# Mutating a minibinder against an alpha/beta hydrolase

The target is an alpha/beta hydrolase, possibly a single domain of it: MPTTTPITSYAVMYSANNFPPRIWLKNADKFIGQAVFVRNADPLPADNLTNGQVNLFYRLADFQHILDVLRHEQPVYLLFNGSGGGSENAIMTGSEMVGEGE

The starting minibinder: DEEEEERRQPLTPEQRRELRRMARQLERLLRSGKLSPELQQDARALLQAIRRMLASGGTYDPNEPELFDMRNNFKHVMQSAAREMAAAAAQ

A model of the two together, with the target as the first chain:
């Protein structure tokens, strides 16, 4: 069953060791999932759902882009269509007013 | 933060068993001598974090990613170790 859940806050976990950087996502003060930014040399894991909480996997090259969406856009949603490779899961925006940011 | 402390709850017996199992697996992996220096450092850091959680009165905040993140980091270490060992065996 696809879900779309508002993201109302986030936290960046950019570890100083070799663990991938992560952005932790919350809806109304509850953790709902994370974006994990995998180093280029590592295989990209499949997205998954554990206990109602989502892992989305992006490449490290996408880190700033995803952070920019979270910092600058409202509303923002966590879209989860399914576990495994090939499912279209996303951090996505709602409709935007043209012209606010050029 | 007082609200954050009020949300903290004891680890369940199942959660404690899971953390102990993860710690034992990391200890075995570290003793194997088969890890690259970088992965060994990551495994030690994770093992230390697990031990701190078990020792600190054994509480967590269910609204925070603490256990979820620890489980994912454990999977990352175990999968990375398996890939390193497979690559070495293929040489």
């Amino acid at each position: 069953m696809p879900t779309t859940t508002p993201i109302t806050s986030y936290a960046v976990m950019y570890s100083a060791n070799n663990f991938p950087p992560r952005i932790w996502l919350k809806n109304a003060d509850k953790f709902i999932g994370q974006a994990v930014f995998v180093r280029n040399a590592d295989p990209l894991p499949a997205d998954n759902l554990t206990n109602g909480q989502v892992n989305l996997f992006y490449r490290l090259a996408d880190f700033q882009h995803i952070l920019d969406v979270l910092r600058h856009e409202q509303p923002v949603y966590l879209l989860f269509n399914g576990s495994g490779g090939g499912s279209e899961n996303a951090i996505m925006t709602g409709s935007e007013m043209v012209g606010e940011g050029e | 933060d007082e609200e954050e402390e009020e949300r903290r709850q004891p680890l369940t017996p199942e959660q404690r068993r899971e953390l102990r199992r993860m710690a034992r697996q990391l200890e075995r992996l570290l003793r194997s001598g088969k890890l690259s220096p970088e992965l060994q450092q990551d495994a030690r850091a994770l093992l230390q974090a697990i031990r701190r959680m078990l020792a600190s009165g054994g509480t967590y905040d269910p609204n925070e990613p603490e256990l979820f993140d620890m489980r994912n980091n454990f999977k990352h270490v175990m999968q990375s170790a398996a890939r390193e060992m497979a690559a070495a065996a293929a040489q």

All structures and changes in binding described here are computed predictions, not measurements.

## 1. N63Y

Predicted engagement of the target intensifies with N63Y. The starting design cannot be placed reliably on the target, whereas the mutant's loop residue Tyr63 rests against target Lys30 and forms a backbone-to-backbone hydrogen bond with target Phe31. That bond needs no particular side chain, so the ring probably helps by holding the loop in position. This mutant becomes the baseline, the design on which further mutations are made.

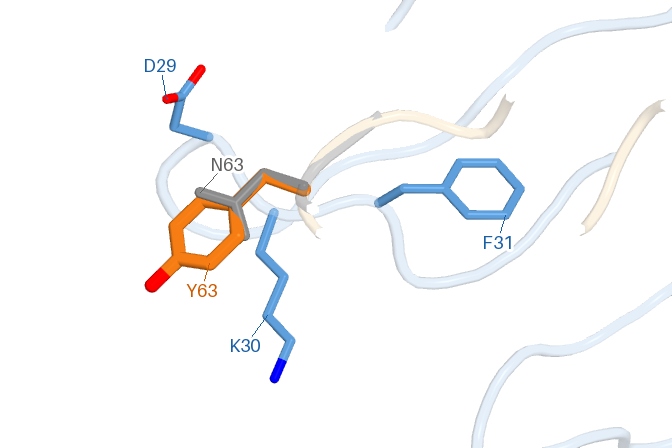
N63Y, with the old side chain in gray, the new one in orange, and target Asp29, Lys30 and Phe31 in blue. Dashes in these pictures mark polar contacts in a single prediction; some don't hold up in repeat predictions, and the text doesn't count them.

## 2. D69E

Compared with the baseline, D69E is predicted to bind worse. Asp69, on the binder's fourth helix, forms a salt bridge with target Arg22 and lies against target Trp24. Glutamate keeps the charge, yet the binder's placement becomes uncertain, suggesting that the extra methylene fits poorly. Asp69 stays.

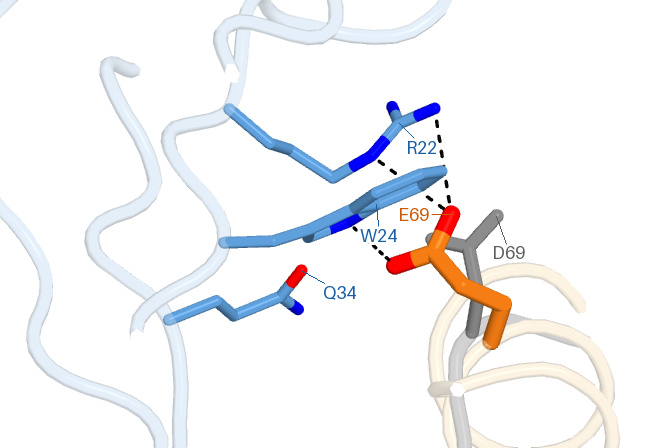
D69E beside target Arg22, Trp24 and Gln34.

## 3. E64D

The binder receives E64D, and the predicted outcome is a steep decline in binding. Its loop residue Glu64 pairs with target Lys26, close to the like charge of target Asp29. The mutant has no dependable docking, perhaps because aspartate is too short to reach the lysine. Glu64 is retained.

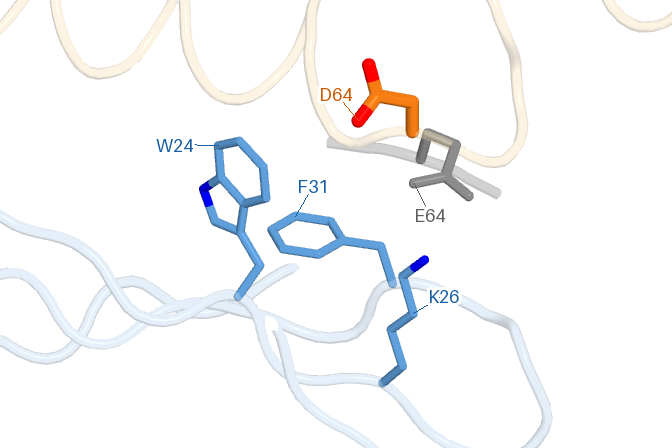
E64D with target Trp24, Lys26 and Phe31.

## 4. D69N

Modelled engagement persists essentially unchanged with D69N. The binder's Asn69 still lies against target Trp24 and replaces the salt bridge to target Arg22 with a hydrogen bond, while binder Asn73 also bonds to that arginine. Read alongside D69E, this suggests that length matters more than charge here. The baseline keeps Asp69.

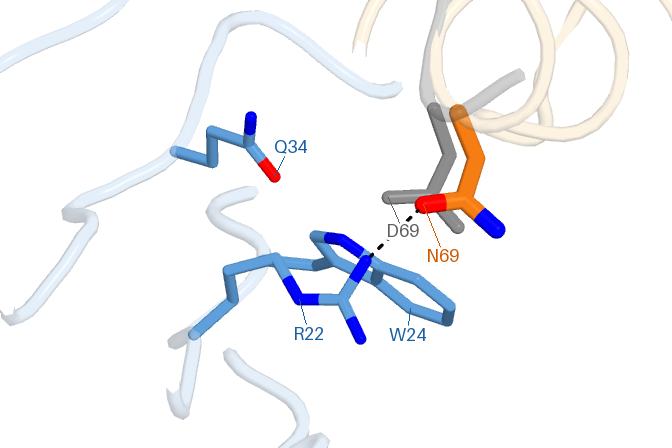
D69N beside target Arg22, Trp24 and Gln34.

## 5. D42S

Set against the baseline, D42S comes out better in predicted binding. Position 42, on the binder's third helix, touches target Phe19 as either residue. Elsewhere, binder Glu38 now meets target Asn18, and binder Arg83 meets target Pro43. A small neutral side chain is plausibly easier to bury beside an aromatic ring than a carboxylate. D42S joins N63Y in the baseline.

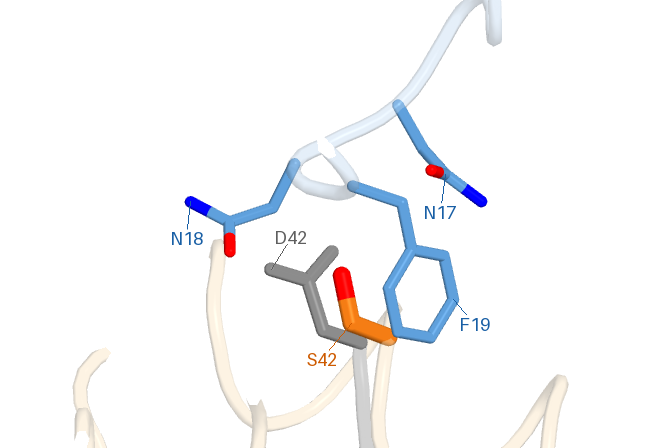
D42S near target Asn17, Asn18 and Phe19.

## 6. E64D and H76F

E64D and H76F are made together, with no real change in expected binding. Binder Asp64 loses the salt bridge and only grazes target Lys26 and Phe31. On the fourth helix, Phe76 keeps histidine's contacts with target Phe19 and Pro20 and trades a hydrogen bond to target Asn18 for packing, while binder Ser42 picks up a bond to Asn18. A loss and a gain may be cancelling. Neither mutation is kept.

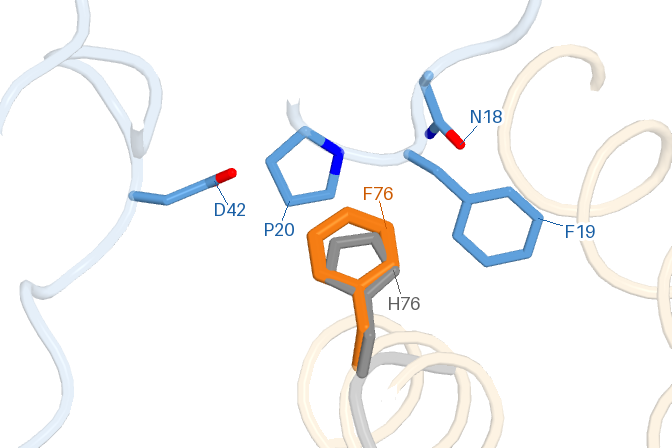
H76F among target Asn18, Phe19, Pro20 and Asp42.

## 7. S56G and Y63G

With S56G and Y63G, predicted engagement wanes sharply. The binder no longer settles convincingly on the target. Its Ser56 has no lasting target contact, so losing the Tyr63 ring against target Lys30 is the likelier cause, although either glycine could also loosen the loop. Both are discarded.

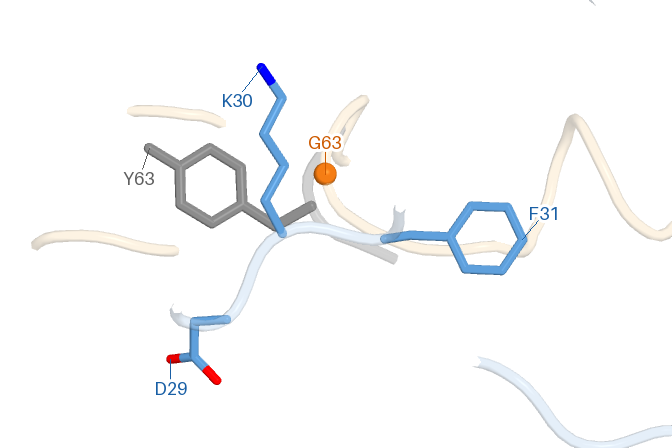
Y63G next to target Asp29, Lys30 and Phe31.

## 8. N73W

Relative to the baseline, N73W is predicted to bind far worse. Asn73, on the binder's fourth helix, sits against target Phe19, and with tryptophan no reliable complex emerges. The indole is probably too bulky for this space, and the baseline stands.

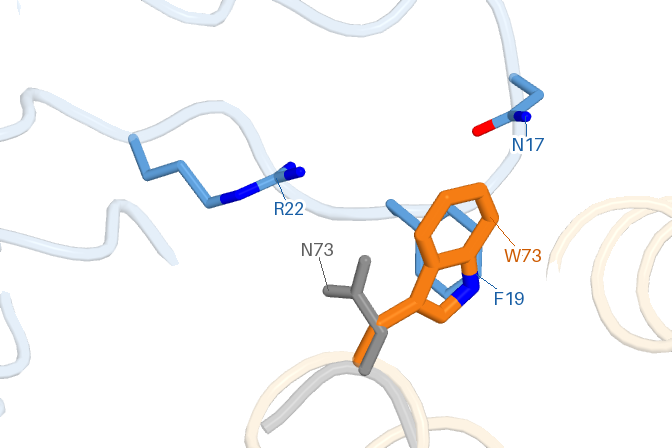
N73W, overlaid on the earlier design's pose, with target Asn17, Phe19 and Arg22.

## 9. P65F and F68S

The binder takes P65F and F68S, and computed binding declines greatly. In the baseline, Pro65 nestles against target Trp24 and Phe31, while Phe68 covers target Phe31, Gln34, Gln53 and Asn55. The mutant cannot be docked with confidence. Crowding at 65, lost packing at 68, or both could be responsible, and neither mutation goes forward.

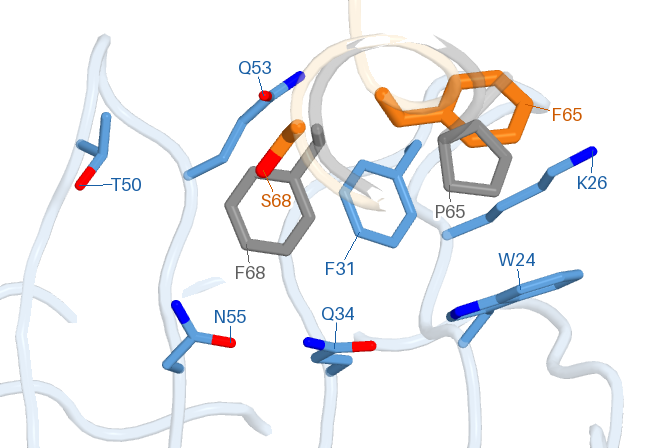
P65F and F68S, overlaid on the earlier design's pose, with target residues including Trp24, Phe31, Gln34 and Asn55.

## 10. P65W

Predicted engagement falls away steeply with P65W. Replacing the binder's proline is by itself enough to leave the complex ill defined. Its compact ring probably fits against target Trp24 and Phe31 as a large aromatic cannot, and it may also shape the start of the fourth helix. Pro65 stays.

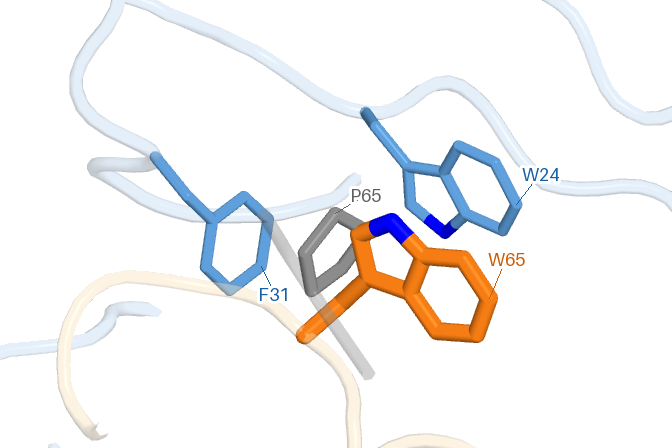
P65W against target Trp24 and Phe31.

## 11. E64D

Against the baseline that now carries Ser42, E64D is worse in predicted binding. The salt bridge to target Lys26 disappears, Asp64 merely brushes target Phe31, and binder Glu4 comes near the like-charged target Asp29. Glutamate's reach again seems to matter, so Glu64 remains. Mutant 6 holds level on this same baseline, which implies that H76F makes up for the loss there.

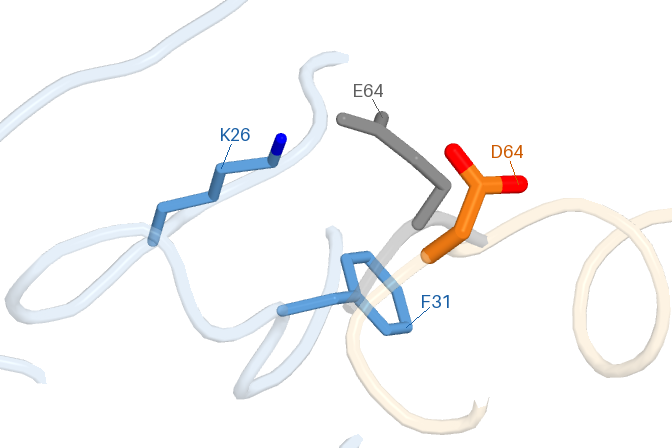
E64D with target Lys26 and Phe31.

## 12. Y63F

Y63F is introduced, and the outcome for modelled binding is little or no change. Binder Phe63 preserves both the packing against target Lys30 and the backbone bond to target Phe31. The ring, then, appears to be the useful part and the hydroxyl dispensable. The baseline retains Tyr63.

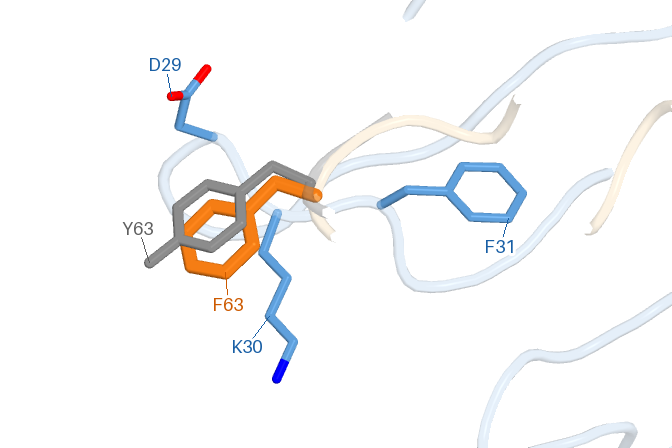
Y63F next to target Asp29, Lys30 and Phe31.

## 13. L39N and N72F

With L39N and N72F, predicted engagement strengthens. On the binder's third helix, Leu39 hardly reaches target Asn18, whereas Asn39 hydrogen bonds to it. On the fourth, Asn72 gives up a hydrogen bond to target Asn55, and Phe72 instead packs among target Pro20, Arg22, Val36 and Phe57. Covering this largely nonpolar patch may be worth more than the lost bond, though the two mutations cannot be credited separately. Binder Ser42 also gains a bond to target Asn18. Both mutations enter the baseline.

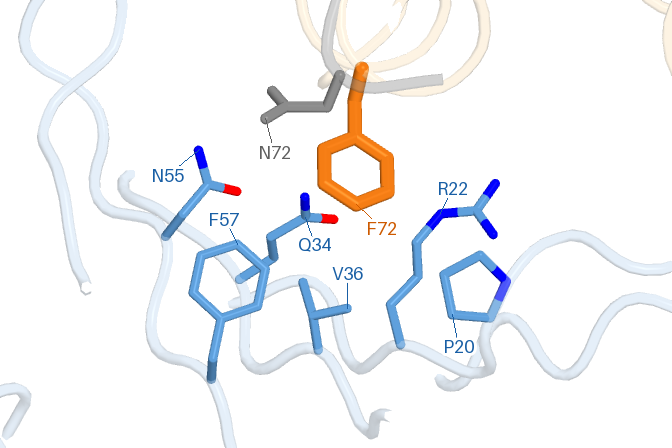
N72F among target residues including Pro20, Arg22, Val36, Asn55 and Phe57.

## 14. A45I and N73L

The pair A45I and N73L improves on the baseline in predicted binding. Binder Ala45 only skims target Asn17, while Ile45 presses against both Asn17 and Phe19. Binder Leu73 keeps asparagine's contact with target Phe19 and adds target Arg22. Binder Ser42 gains a hydrogen bond to Asn17, but binder His76 and Val77 let go of Phe19, and His76 loses its bond to the backbone of target Asn18. The new aliphatic side chains seem jointly to offer Phe19 a better hydrophobic setting. Both are carried forward.

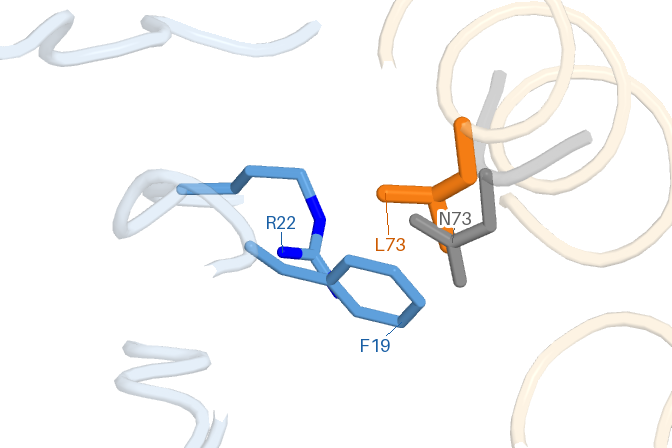
N73L with target Phe19 and Arg22.

## 15. Q41H and S42Y

Q41H and S42Y are made, and the expected result is a large decline in binding. Binder position 41 scarcely meets target Asn17 either way. Ser42 hydrogen bonds to target Asn17 and Asn18, whereas Tyr42 bonds only to the Asn18 backbone while packing against Asn18 and Phe19. Binder Asn39 also loses its bond to Asn18, and binder Arg83 its salt bridge with target Asp42. Tyrosine's bulk may disrupt this polar network, though it is not tested alone. The pair is dropped.

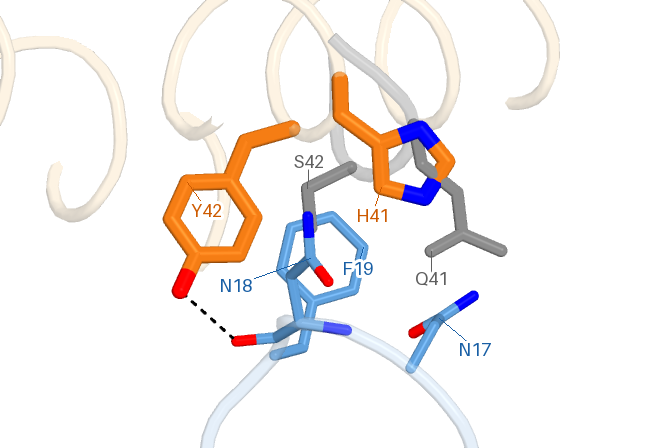
Q41H and S42Y near target Asn17, Asn18 and Phe19.

## 16. D69Y and F72T

Computed engagement weakens drastically with D69Y and F72T, and no trustworthy bound arrangement remains. Tyrosine removes the binder's salt bridge to target Arg22 and adds bulk where even glutamate fares poorly. Threonine is probably too small to cover the patch around target Val36 and Phe57. Either could explain the result, and neither is adopted.

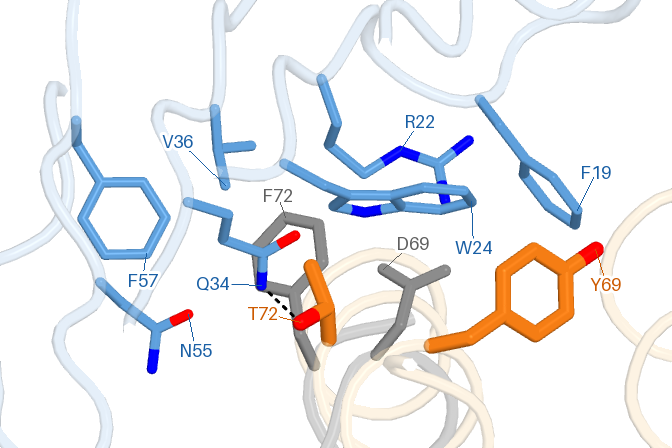
D69Y and F72T with target residues including Arg22, Trp24, Val36 and Phe57.

## 17. H76L

Next to the baseline, H76L is predicted to bind less well. Leucine touches target Pro20 as histidine does, but binder Phe72 leaves Pro20 and picks up target Asn55, and the bridge from binder Arg83 to target Asp42 breaks. Since phenylalanine is accommodated at 76 in mutant 6, a flat ring may support the neighbouring contacts better. His76 stays.

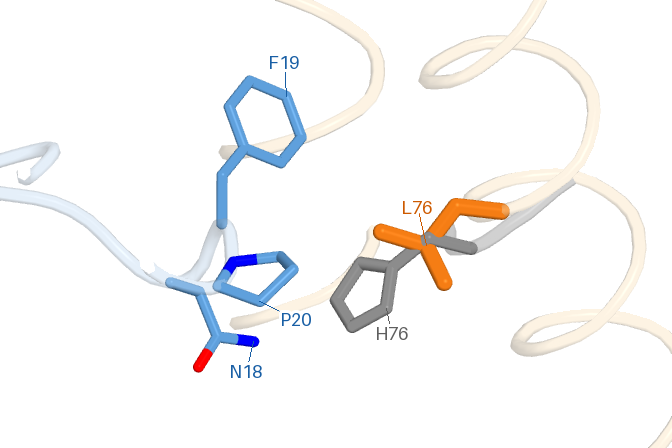
H76L beside target Asn18, Phe19 and Pro20.

## 18. L73D

The binder receives L73D, and predicted binding declines severely. Asp73 still touches target Phe19 and even forms a salt bridge with target Arg22, while binder His76 and Val77 regain their earlier contacts. However, binder Ile45 parts from Phe19, and binder Ser42 loses its bond to target Asn17. Stripping water from a carboxylate beside an aromatic ring probably costs more than the new bridge repays, echoing D42S. Leu73 is retained.

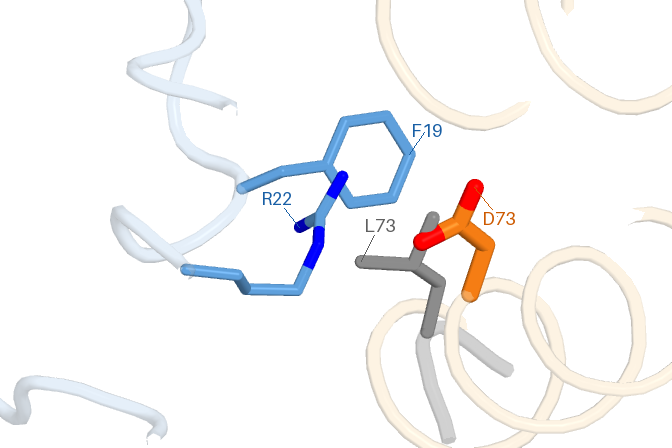
L73D with target Phe19 and Arg22.

## 19. V77W

Modelled engagement holds about steady with V77W. Binder Val77 makes only glancing contact with target Phe19, whereas Trp77 packs against it. Binder Phe72 adds a contact with target Asn55, but binder Arg83 loses its bridge to target Asp42. These changes may offset each other, and the mutation is not kept.

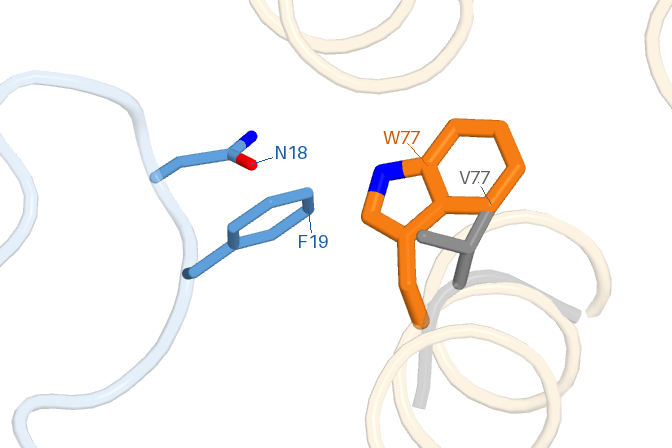
V77W near target Asn18 and Phe19.

## The resulting design

The best design overall carries L39N, D42S, A45I, N63Y, N72F and N73L: DEEEEERRQPLTPEQRRELRRMARQLERLLRSGKLSPENQQSARILLQAIRRMLASGGTYDPYEPELFDMRFLFKHVMQSAAREMAAAAAQ

It is predicted to bind far better than the starting design, and its interface is modelled with confidence.

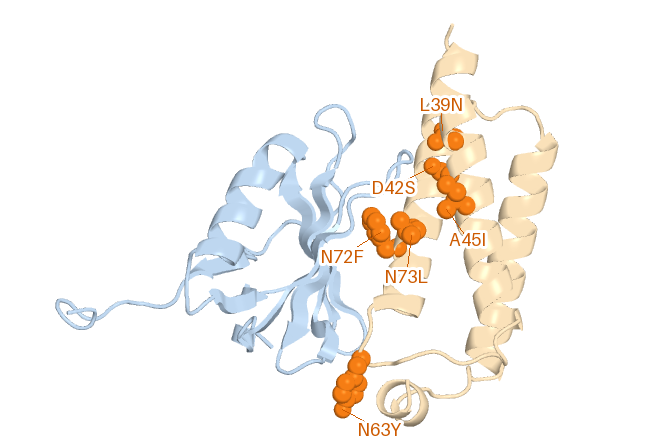
The whole final complex, with the target in pale blue, the binder in pale orange and the side chains that differ from the start as orange spheres.

## What this target wants from a binder

Along the target's strands, the predictions favor an aromatic ring at binder position 63 against target Lys30, a glutamate at 64 long enough to reach target Lys26, and a compact proline at 65 against target Trp24 and Phe31. Position 69 suits a short aspartate or asparagine facing target Arg22. Phenylalanines at 68 and 72 cover broad patches around target Phe31 and Val36, respectively, although each is only ever changed alongside another residue.

Around the target loop from Asn17 to Pro20, the predictions favor small hydrogen-bonding residues at binder positions 39 and 42, aliphatic side chains at 45 and 73 against target Phe19, and a ring at 76. The evidence for 39 and 45 comes only from paired mutations. Binder Arg7 and Arg83 add salt bridges to target Asp29 and Asp42, respectively, but neither is tested directly.

The predictions disfavor aspartate beside target Phe19 at binder position 42 or 73, a shorter acid at 64 or a longer one at 69, and large aromatics at 65, 73 and probably 42. A new contact appears to help only when the side chain fits its space and suits the polarity of its surroundings.